# Reading a minibinder interface with GreAB

The target is transcription elongation factor GreAB from Sphingomonadales.

Target sequence: MQPALQLSFADSLGGLWAALHKDVELTICEDEVHYLRTVAVTLDDDVTSCLLLRKLRMAHIVCNAELSRKTVSMNSYLEFVHNGGPPQFCQLIHPSPHAPAYGLPITSLLGAGLIGLRSGQTILWPDERGTLCDLTIVQVEKCPGLTDWLGPRSPS

Starting binder, our first template: GAGARLAAQLREAETIFSFIAHGRDEASVTLFFDAIVEEINAEQLDFLVSVLKRKRKELEPGSPERESVDFFLELADEARQ

Predicted starting complex, target first:
Amino acid sequence: MQPALQLSFADSLGGLWAALHKDVELTICEDEVHYLRTVAVTLDDDVTSCLLLRKLRMAHIVCNAELSRKTVSMNSYLEFVHNGGPPQFCQLIHPSPHAPAYGLPITSLLGAGLIGLRSGQTILWPDERGTLCDLTIVQVEKCPGLTDWLGPRSPS
Amino acid sequence: GAGARLAAQLREAETIFSFIAHGRDEASVTLFFDAIVEEINAEQLDFLVSVLKRKRKELEPGSPERESVDFFLELADEARQ
């Protein structure tokens, strides 16, 4: 028997999510793979960590030039709906103490759900209470991807 | 600490409940069961079963969601004998 801190149920959640999403199309820019995997393994929240790792395992890895502008990547601006609620607008970002109000961290459960999805796509994703709800990408801003987005902002 | 870990385990179990409730047929729920029991011990399964029994009451009687959870509970009962 393990010590007082029992083994997490989170490893099972990755397998369950994969079983529910056998044919899901997930696309990740190769430039972001190492970063996203590092984020996932360093997360304190085991649920977010395991689900993000599972998404990365299932994803088609493409070069930046092949990544559709309709696909959510780091620093994308997007509109989405979760749990049938009102449309929400965000920029998917790396966590920062100075993040704007519309900045949604990749380290959050919701942020981890958005990465790699494309405009019009729907998946089942847990809310903060653990309830699986539809997560739908309404649209992704016309930003070519992480590299192009970071380029114009970075030199300024 | 230990209290934060227990709360996280409860949230994880409630999330598993939600996954099981989205099972579409007995084959899918069986795959969920097999995947779960590979990763947890008997005490964790007992804990999960207690959460499922409580949470299933939130599902509409006769609904496919509740039937999926009830089927999972049948599998768990068989495994615990």

All structures and effects on binding described here come from computation, not measurement.

## The first helix and its neighbors

We begin with Phe19Tyr + Leu31Phe + Glu39Asp. Binder Phe19 sits among target Leu13, Leu16, Trp17, Leu20 and Leu132, Leu31 has no lasting contact, and Glu39 lies near target Asp11. The combination is predicted to destabilize the complex strongly, and no reliable binding mode emerges. Burying a hydroxyl in this hydrophobic pocket may be costly, though the replacements cannot be judged separately.

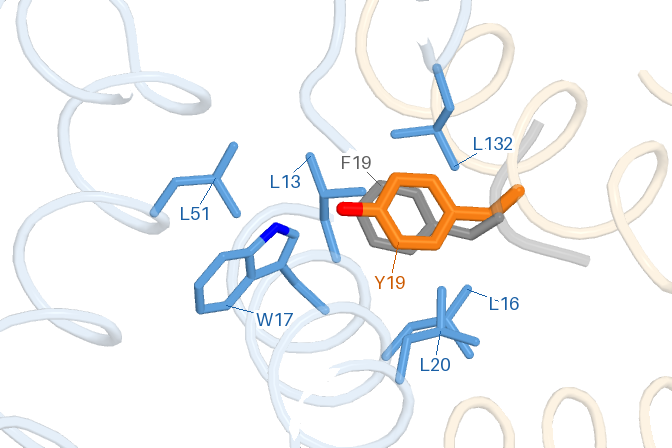
Phe19Tyr, with the old side chain gray, the new one orange, and target residues including Leu13, Trp17 and Leu132 blue. Only one of the repeated predictions is pictured each time, with dashes for its possible hydrogen bonds; the discussion ignores those that don't recur across predictions.

Glu12His replaces a binder residue that hydrogen-bonds to target Ser8 and the Phe9 backbone, close to the like-charged Asp46. It is predicted to destabilize the complex, leaving the binder's placement uncertain. Glutamate's hydrogen bonds probably outweigh any repulsion.

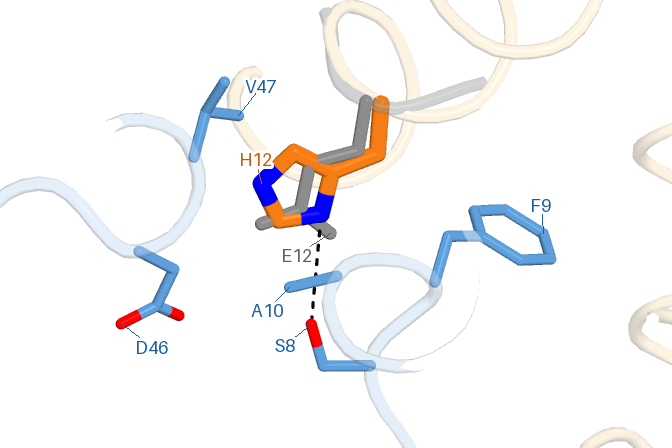
Glu12His beside target Ser8, Phe9 and Asp46.

Arg5Phe changes a side chain that grazes target Gln6, Leu7 and Ser8. Predicted stability is essentially unchanged, so the template stays. The ring rests against target Leu5, Gln6 and Leu7, but this extra packing apparently adds little.

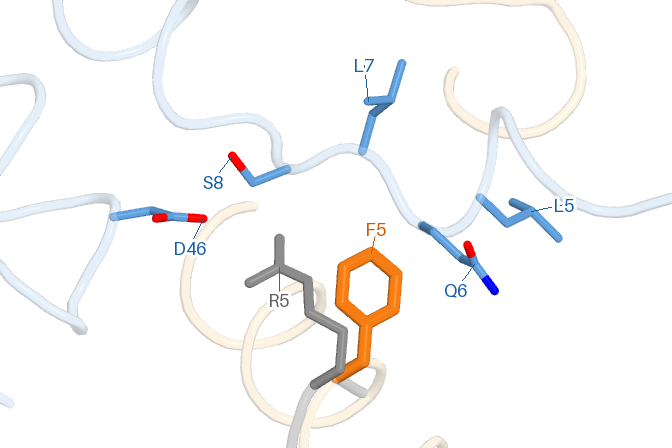
Arg5Phe beside target Leu5, Gln6 and Leu7.

In Gln9Glu + Phe19Leu + Phe32Val, the original Gln9 brushes target Leu7 and Phe9, binder Phe19 fills the pocket, and Phe32 covers target Leu16, Ala19 and Leu20. Strong destabilization is predicted, without a dependable docking arrangement. Shrinking both rings to short, branched side chains may leave gaps.

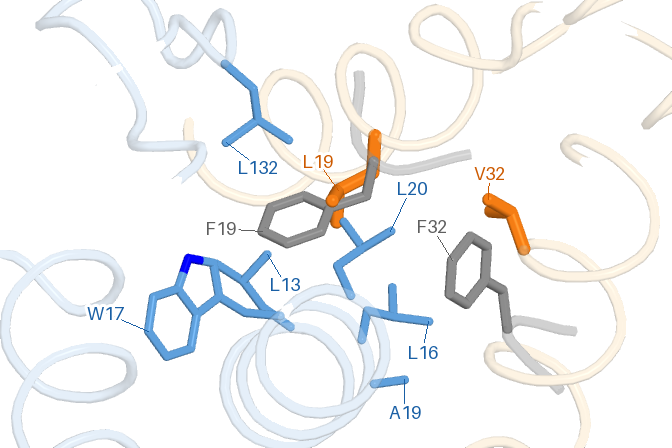
Phe19Leu + Phe32Val near target Leu16, Ala19 and Leu20.

Ile16Trp alters a residue nestled against target Phe9, Leu13 and Leu16. It is predicted to destabilize the complex greatly, and the binder finds no well-defined position. Tryptophan is probably too large for the space.

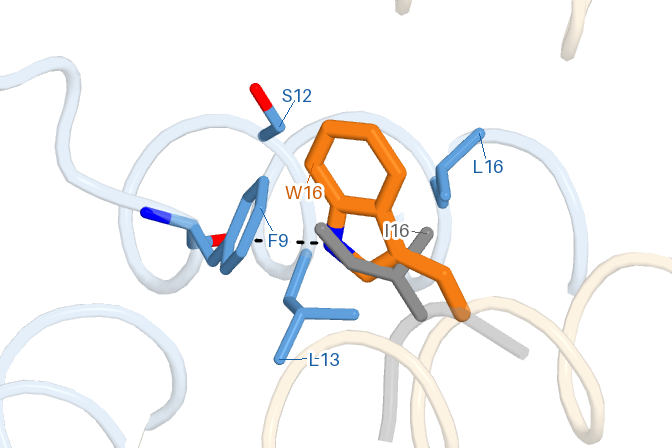
Ile16Trp among target Phe9, Leu13 and Leu16.

## The second helix

Binder Ile36 leans on target Leu16. The replacement Ile36Phe is predicted to destabilize the complex. No trustworthy new contacts can be assigned, but a rigid ring may fit poorly here.

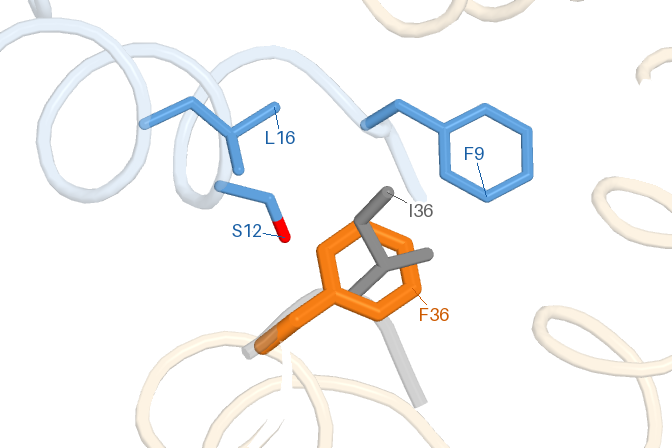
Ile36Phe near target Phe9, Ser12 and Leu16.

Ala35Glu lengthens a residue that just reaches target Ser12. It is predicted to stabilize the complex strongly, and this design becomes the template. The glutamate lies against target Gly15 and Leu16. Elsewhere, binder Gln9 gains a hydrogen bond to the target Leu5 backbone, while binder Glu12 and Glu43 meet target Ala10 and Ala4, respectively. With no new salt bridge, the benefit likely comes from reach and better seating.

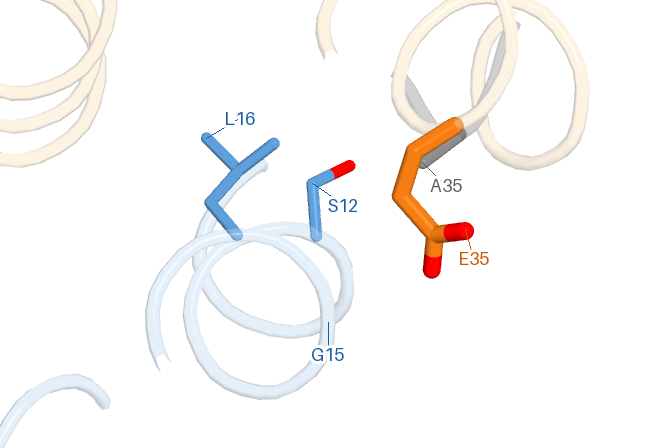
Ala35Glu beside target Ser12, Gly15 and Leu16.

## The hydrophobic pocket and target Phe9

His22Met replaces a ring that contacts target Leu124 and Leu132. A large destabilization is predicted. Methionine keeps only the Leu132 contact, and binder Gln9 and Ser18 lose hydrogen bonds to the target backbone at Leu5 and Leu132. The histidine may help position the whole helix.

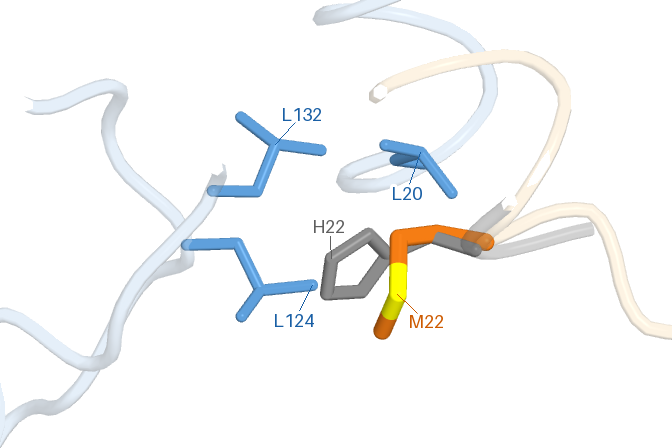
His22Met near target Leu20, Leu124 and Leu132.

Next comes Ala13Glu + Leu31Phe + Ile36Leu + Ile40Thr. Binder Ala13 has no persistent partner, while the other three meet target Ala19 (faintly), Leu16 and Phe9, respectively. The design is predicted to destabilize the complex. The binder shifts: Leu36 joins Thr40 on target Phe9, binder Glu13 and Phe31 make no stable contact, and Glu35 leaves target Gly15. Altered packing around the second helix may be responsible.

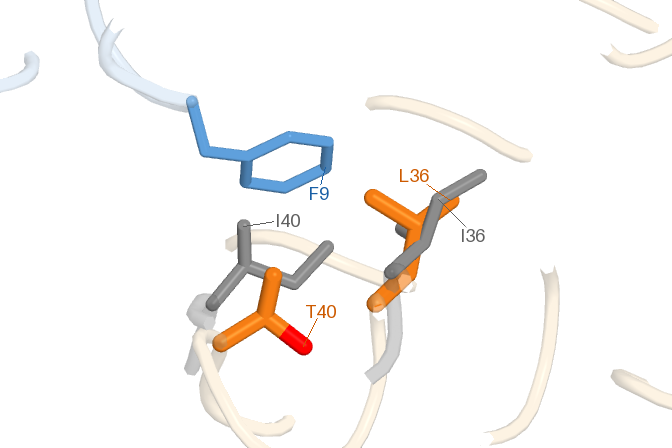
Ile36Leu + Ile40Thr near target Phe9, with the old binder overlaid on the new pose.

In Glu14Lys + Thr15Ile + Phe19Met + Phe32Met, the original Glu14 skims target Gly130, Thr15 contacts target Leu13 and Gly130, and the phenylalanines cover the pocket and its rim. Together these replacements are predicted to stabilize the complex, and all enter the template. Ile15 adds target Val47 and Pro126, binder Met19 retains the pocket contacts, Met32 keeps target Leu16 and Leu20, and binder Lys14 stays peripheral. Broader nonpolar packing and methionine's flexible reach plausibly help, though neither is isolated.

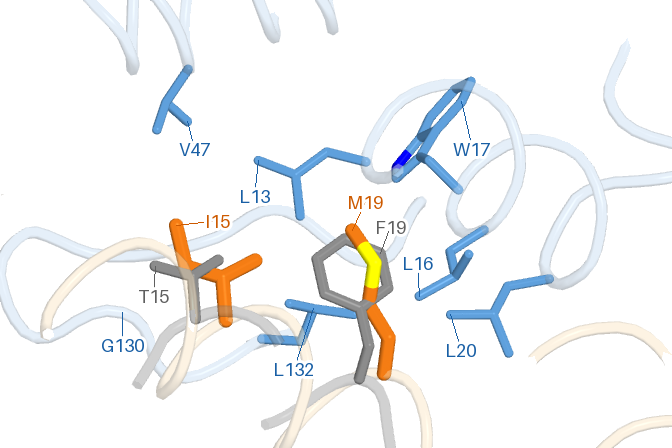
Phe19Met + Thr15Ile among target Leu13, Trp17, Val47 and Leu132.

## Polar contacts and the surrounding packing

Consider Glu12Tyr + Ile15Thr + Ser18Tyr + Glu43Val. Binder Glu12 hydrogen-bonds to target Ser8 and Phe9, and Ser18 to target Leu132, while Ile15 reaches target Val47 and Pro126 and binder Glu43 grazes the target's N-terminus. The set is predicted to destabilize the complex sharply. Both tyrosines touch the target but forfeit those hydrogen bonds, and Thr15 trades much of its packing for a bond to the target Gly130 backbone. That exchange seems unable to cover the losses.

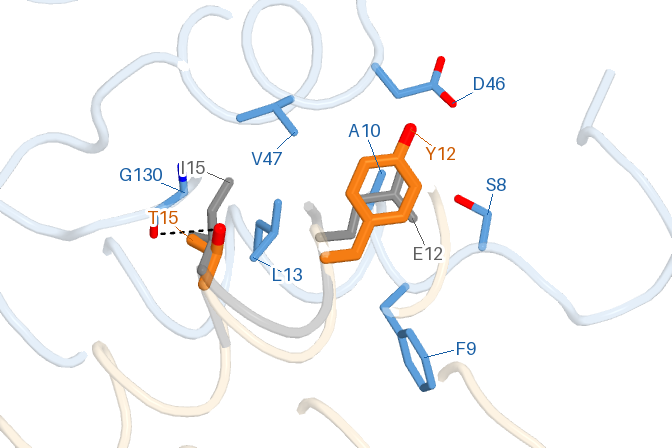
Glu12Tyr + Ile15Thr near target Ser8, Phe9, Val47 and Gly130.

Leu6Met + Ile36Met + Glu39Asp changes a noncontacting residue and the neighbors of target Leu16 and Asp11. Predicted stability holds level, and the template is retained. Met36 adds target Ser12, while Asp39 only skirts target Asp11 and Ser12. Small gains and losses may cancel.

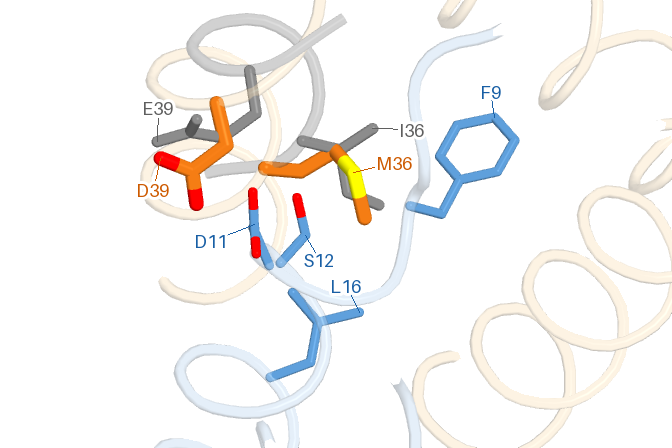
Ile36Met + Glu39Asp beside target Asp11, Ser12 and Leu16.

In Arg11Val + Lys14Arg + Gln44Ile, the original Arg11 forms a salt bridge with target Asp45, Lys14 brushes target Arg129 and Gly130, and Gln44 contacts target Leu7 and Phe9. The prediction is strong destabilization. Arg14 hydrogen-bonds to the target Arg129 backbone and Ile44 preserves the packing, but Val11 scarcely reaches the target. The missing salt bridge is the likeliest cause.

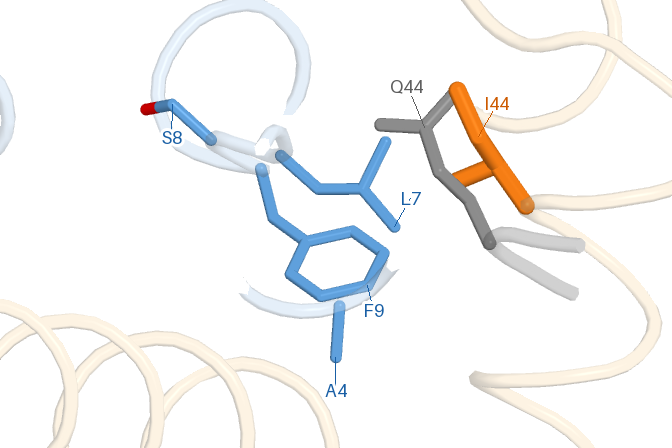
Gln44Ile beside target Leu7 and Phe9.

Arg11Met + Ile16Ser + Leu31Ile + Met32Lys changes the salt-bridging arginine, a leucine that grazes target Lys22, and binder Ile16 and Met32, both against target Leu16. It is predicted to destabilize the complex severely, with no credible binding geometry. Losing the charge pair while putting polar groups on a hydrophobic surface probably explains this.

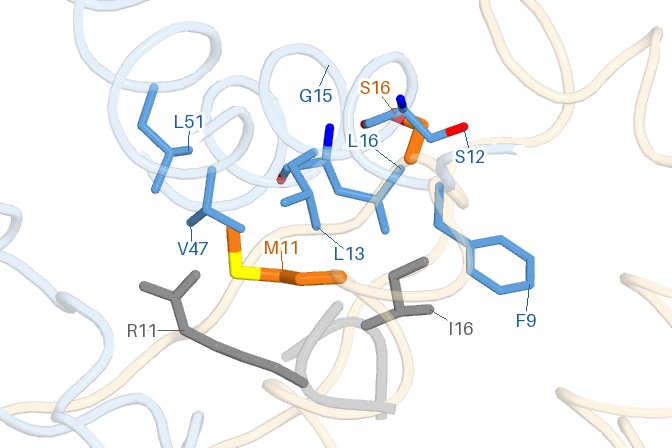
Ile16Ser + Arg11Met overlaid on the template's pose, near target Phe9, Leu13, Leu16 and Val47.

For Leu6Thr + Glu12Asp + Lys14Arg + Ile16Met, recall that binder Leu6 and Lys14 make little or no contact, Glu12 bonds to target Ser8 and Phe9, and Ile16 touches target Phe9, Leu13 and Leu16. Destabilization is predicted. Met16 keeps the same partners, but Asp12 loses the hydrogen bonds, suggesting that length matters even when charge is conserved.

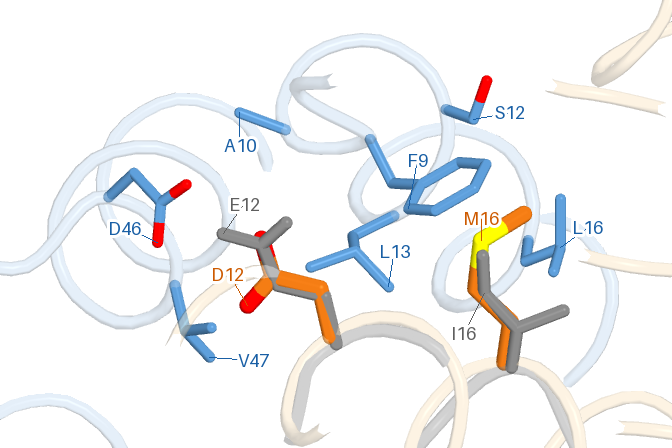
Glu12Asp + Ile16Met near target Phe9, Leu13 and Leu16.

Ala2Ile + Arg5Phe + Glu12Asn + Phe47Asn involves noncontacting Ala2, peripheral Arg5, hydrogen-bonding Glu12, and Phe47, which covers target Leu5 and Phe9. This design is predicted to destabilize the complex greatly. Asn47 disengages, Asn12 merely rests on target Phe9, and binder Gln9 loses its bonds to the target backbone. The hold on the target's N-terminal segment probably loosens.

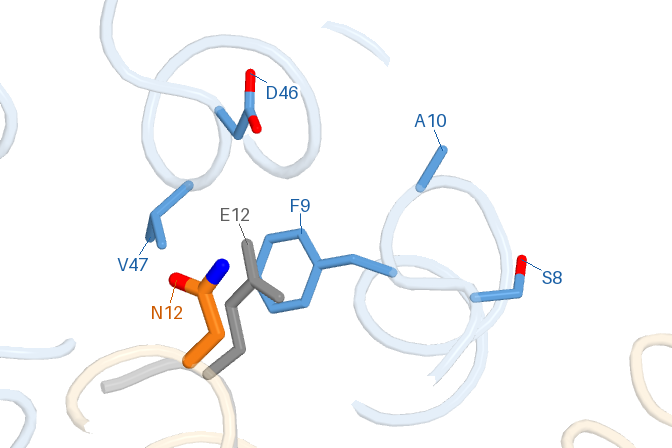
Glu12Asn beside target Ser8, Phe9 and Asp46.

In Ala13Ile + Ile36Val + Glu39Asn, the original Ala13 grazes target Phe9, Ile36 contacts target Leu16, and Glu39 faces the like charge of target Asp11. The combination is predicted to stabilize the complex and becomes the template. Ile13 settles against target Phe9, Val36 keeps target Leu16, and Asn39 meets target Asp11 and Ser12. Binder Lys14 also gains a hydrogen bond to the target Arg129 backbone. Added packing and relief of repulsion may both contribute.

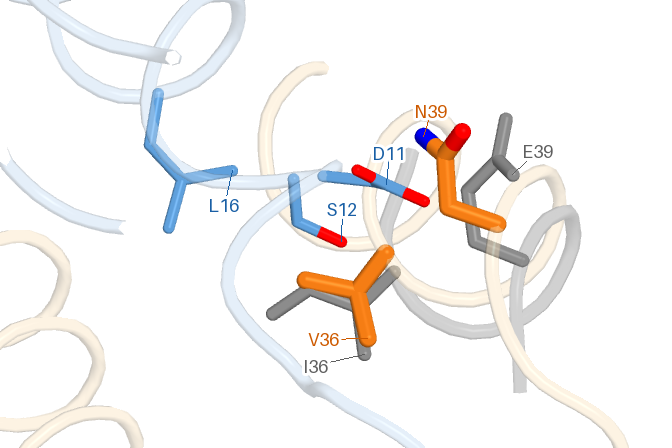
Glu39Asn + Ile36Val beside target Asp11, Ser12 and Leu16.

## The whole interface

This last design is the best overall, with far greater predicted complex stability than the start. It carries Ala13Ile + Glu14Lys + Thr15Ile + Phe19Met + Phe32Met + Ala35Glu + Ile36Val + Glu39Asn.

Final sequence: GAGARLAAQLREIKIIFSMIAHGRDEASVTLMFDEVVENINAEQLDFLVSVLKRKRKELEPGSPERESVDFFLELADEARQ

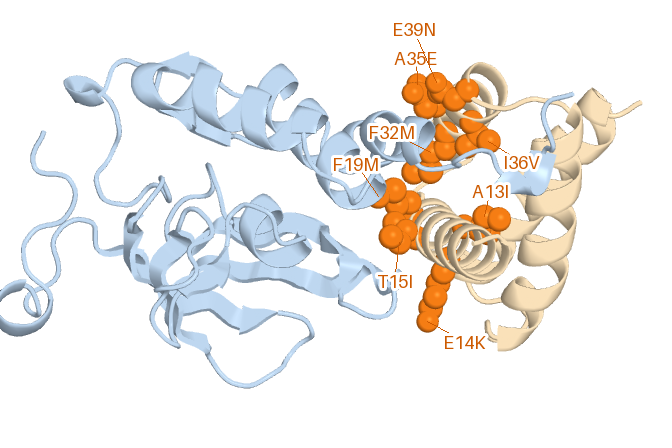
The final complex, with the target pale blue, the binder pale orange, and side chains that differ from the start as orange spheres.

The predictions favor a closely fitted hydrophobic center on the binder: isoleucine at 15 and 16, methionine or phenylalanine at 19 and 32, a nonaromatic residue such as valine at 36, and Ile13 and Phe47 against target Phe9. Around it, they favor binder Arg11 for its salt bridge, Glu12 for its hydrogen bonds, His22 at the pocket's edge, the reach of Glu35, and a neutral residue at 39.

They disfavor large rings at binder positions 16 and 36, polar groups in the hydrophobic center, and loss of Arg11, Glu12 or His22. The evidence is most direct at 12, 16, 22, 35 and 36, where replacements stand alone; the other preferences are inferred from combinations.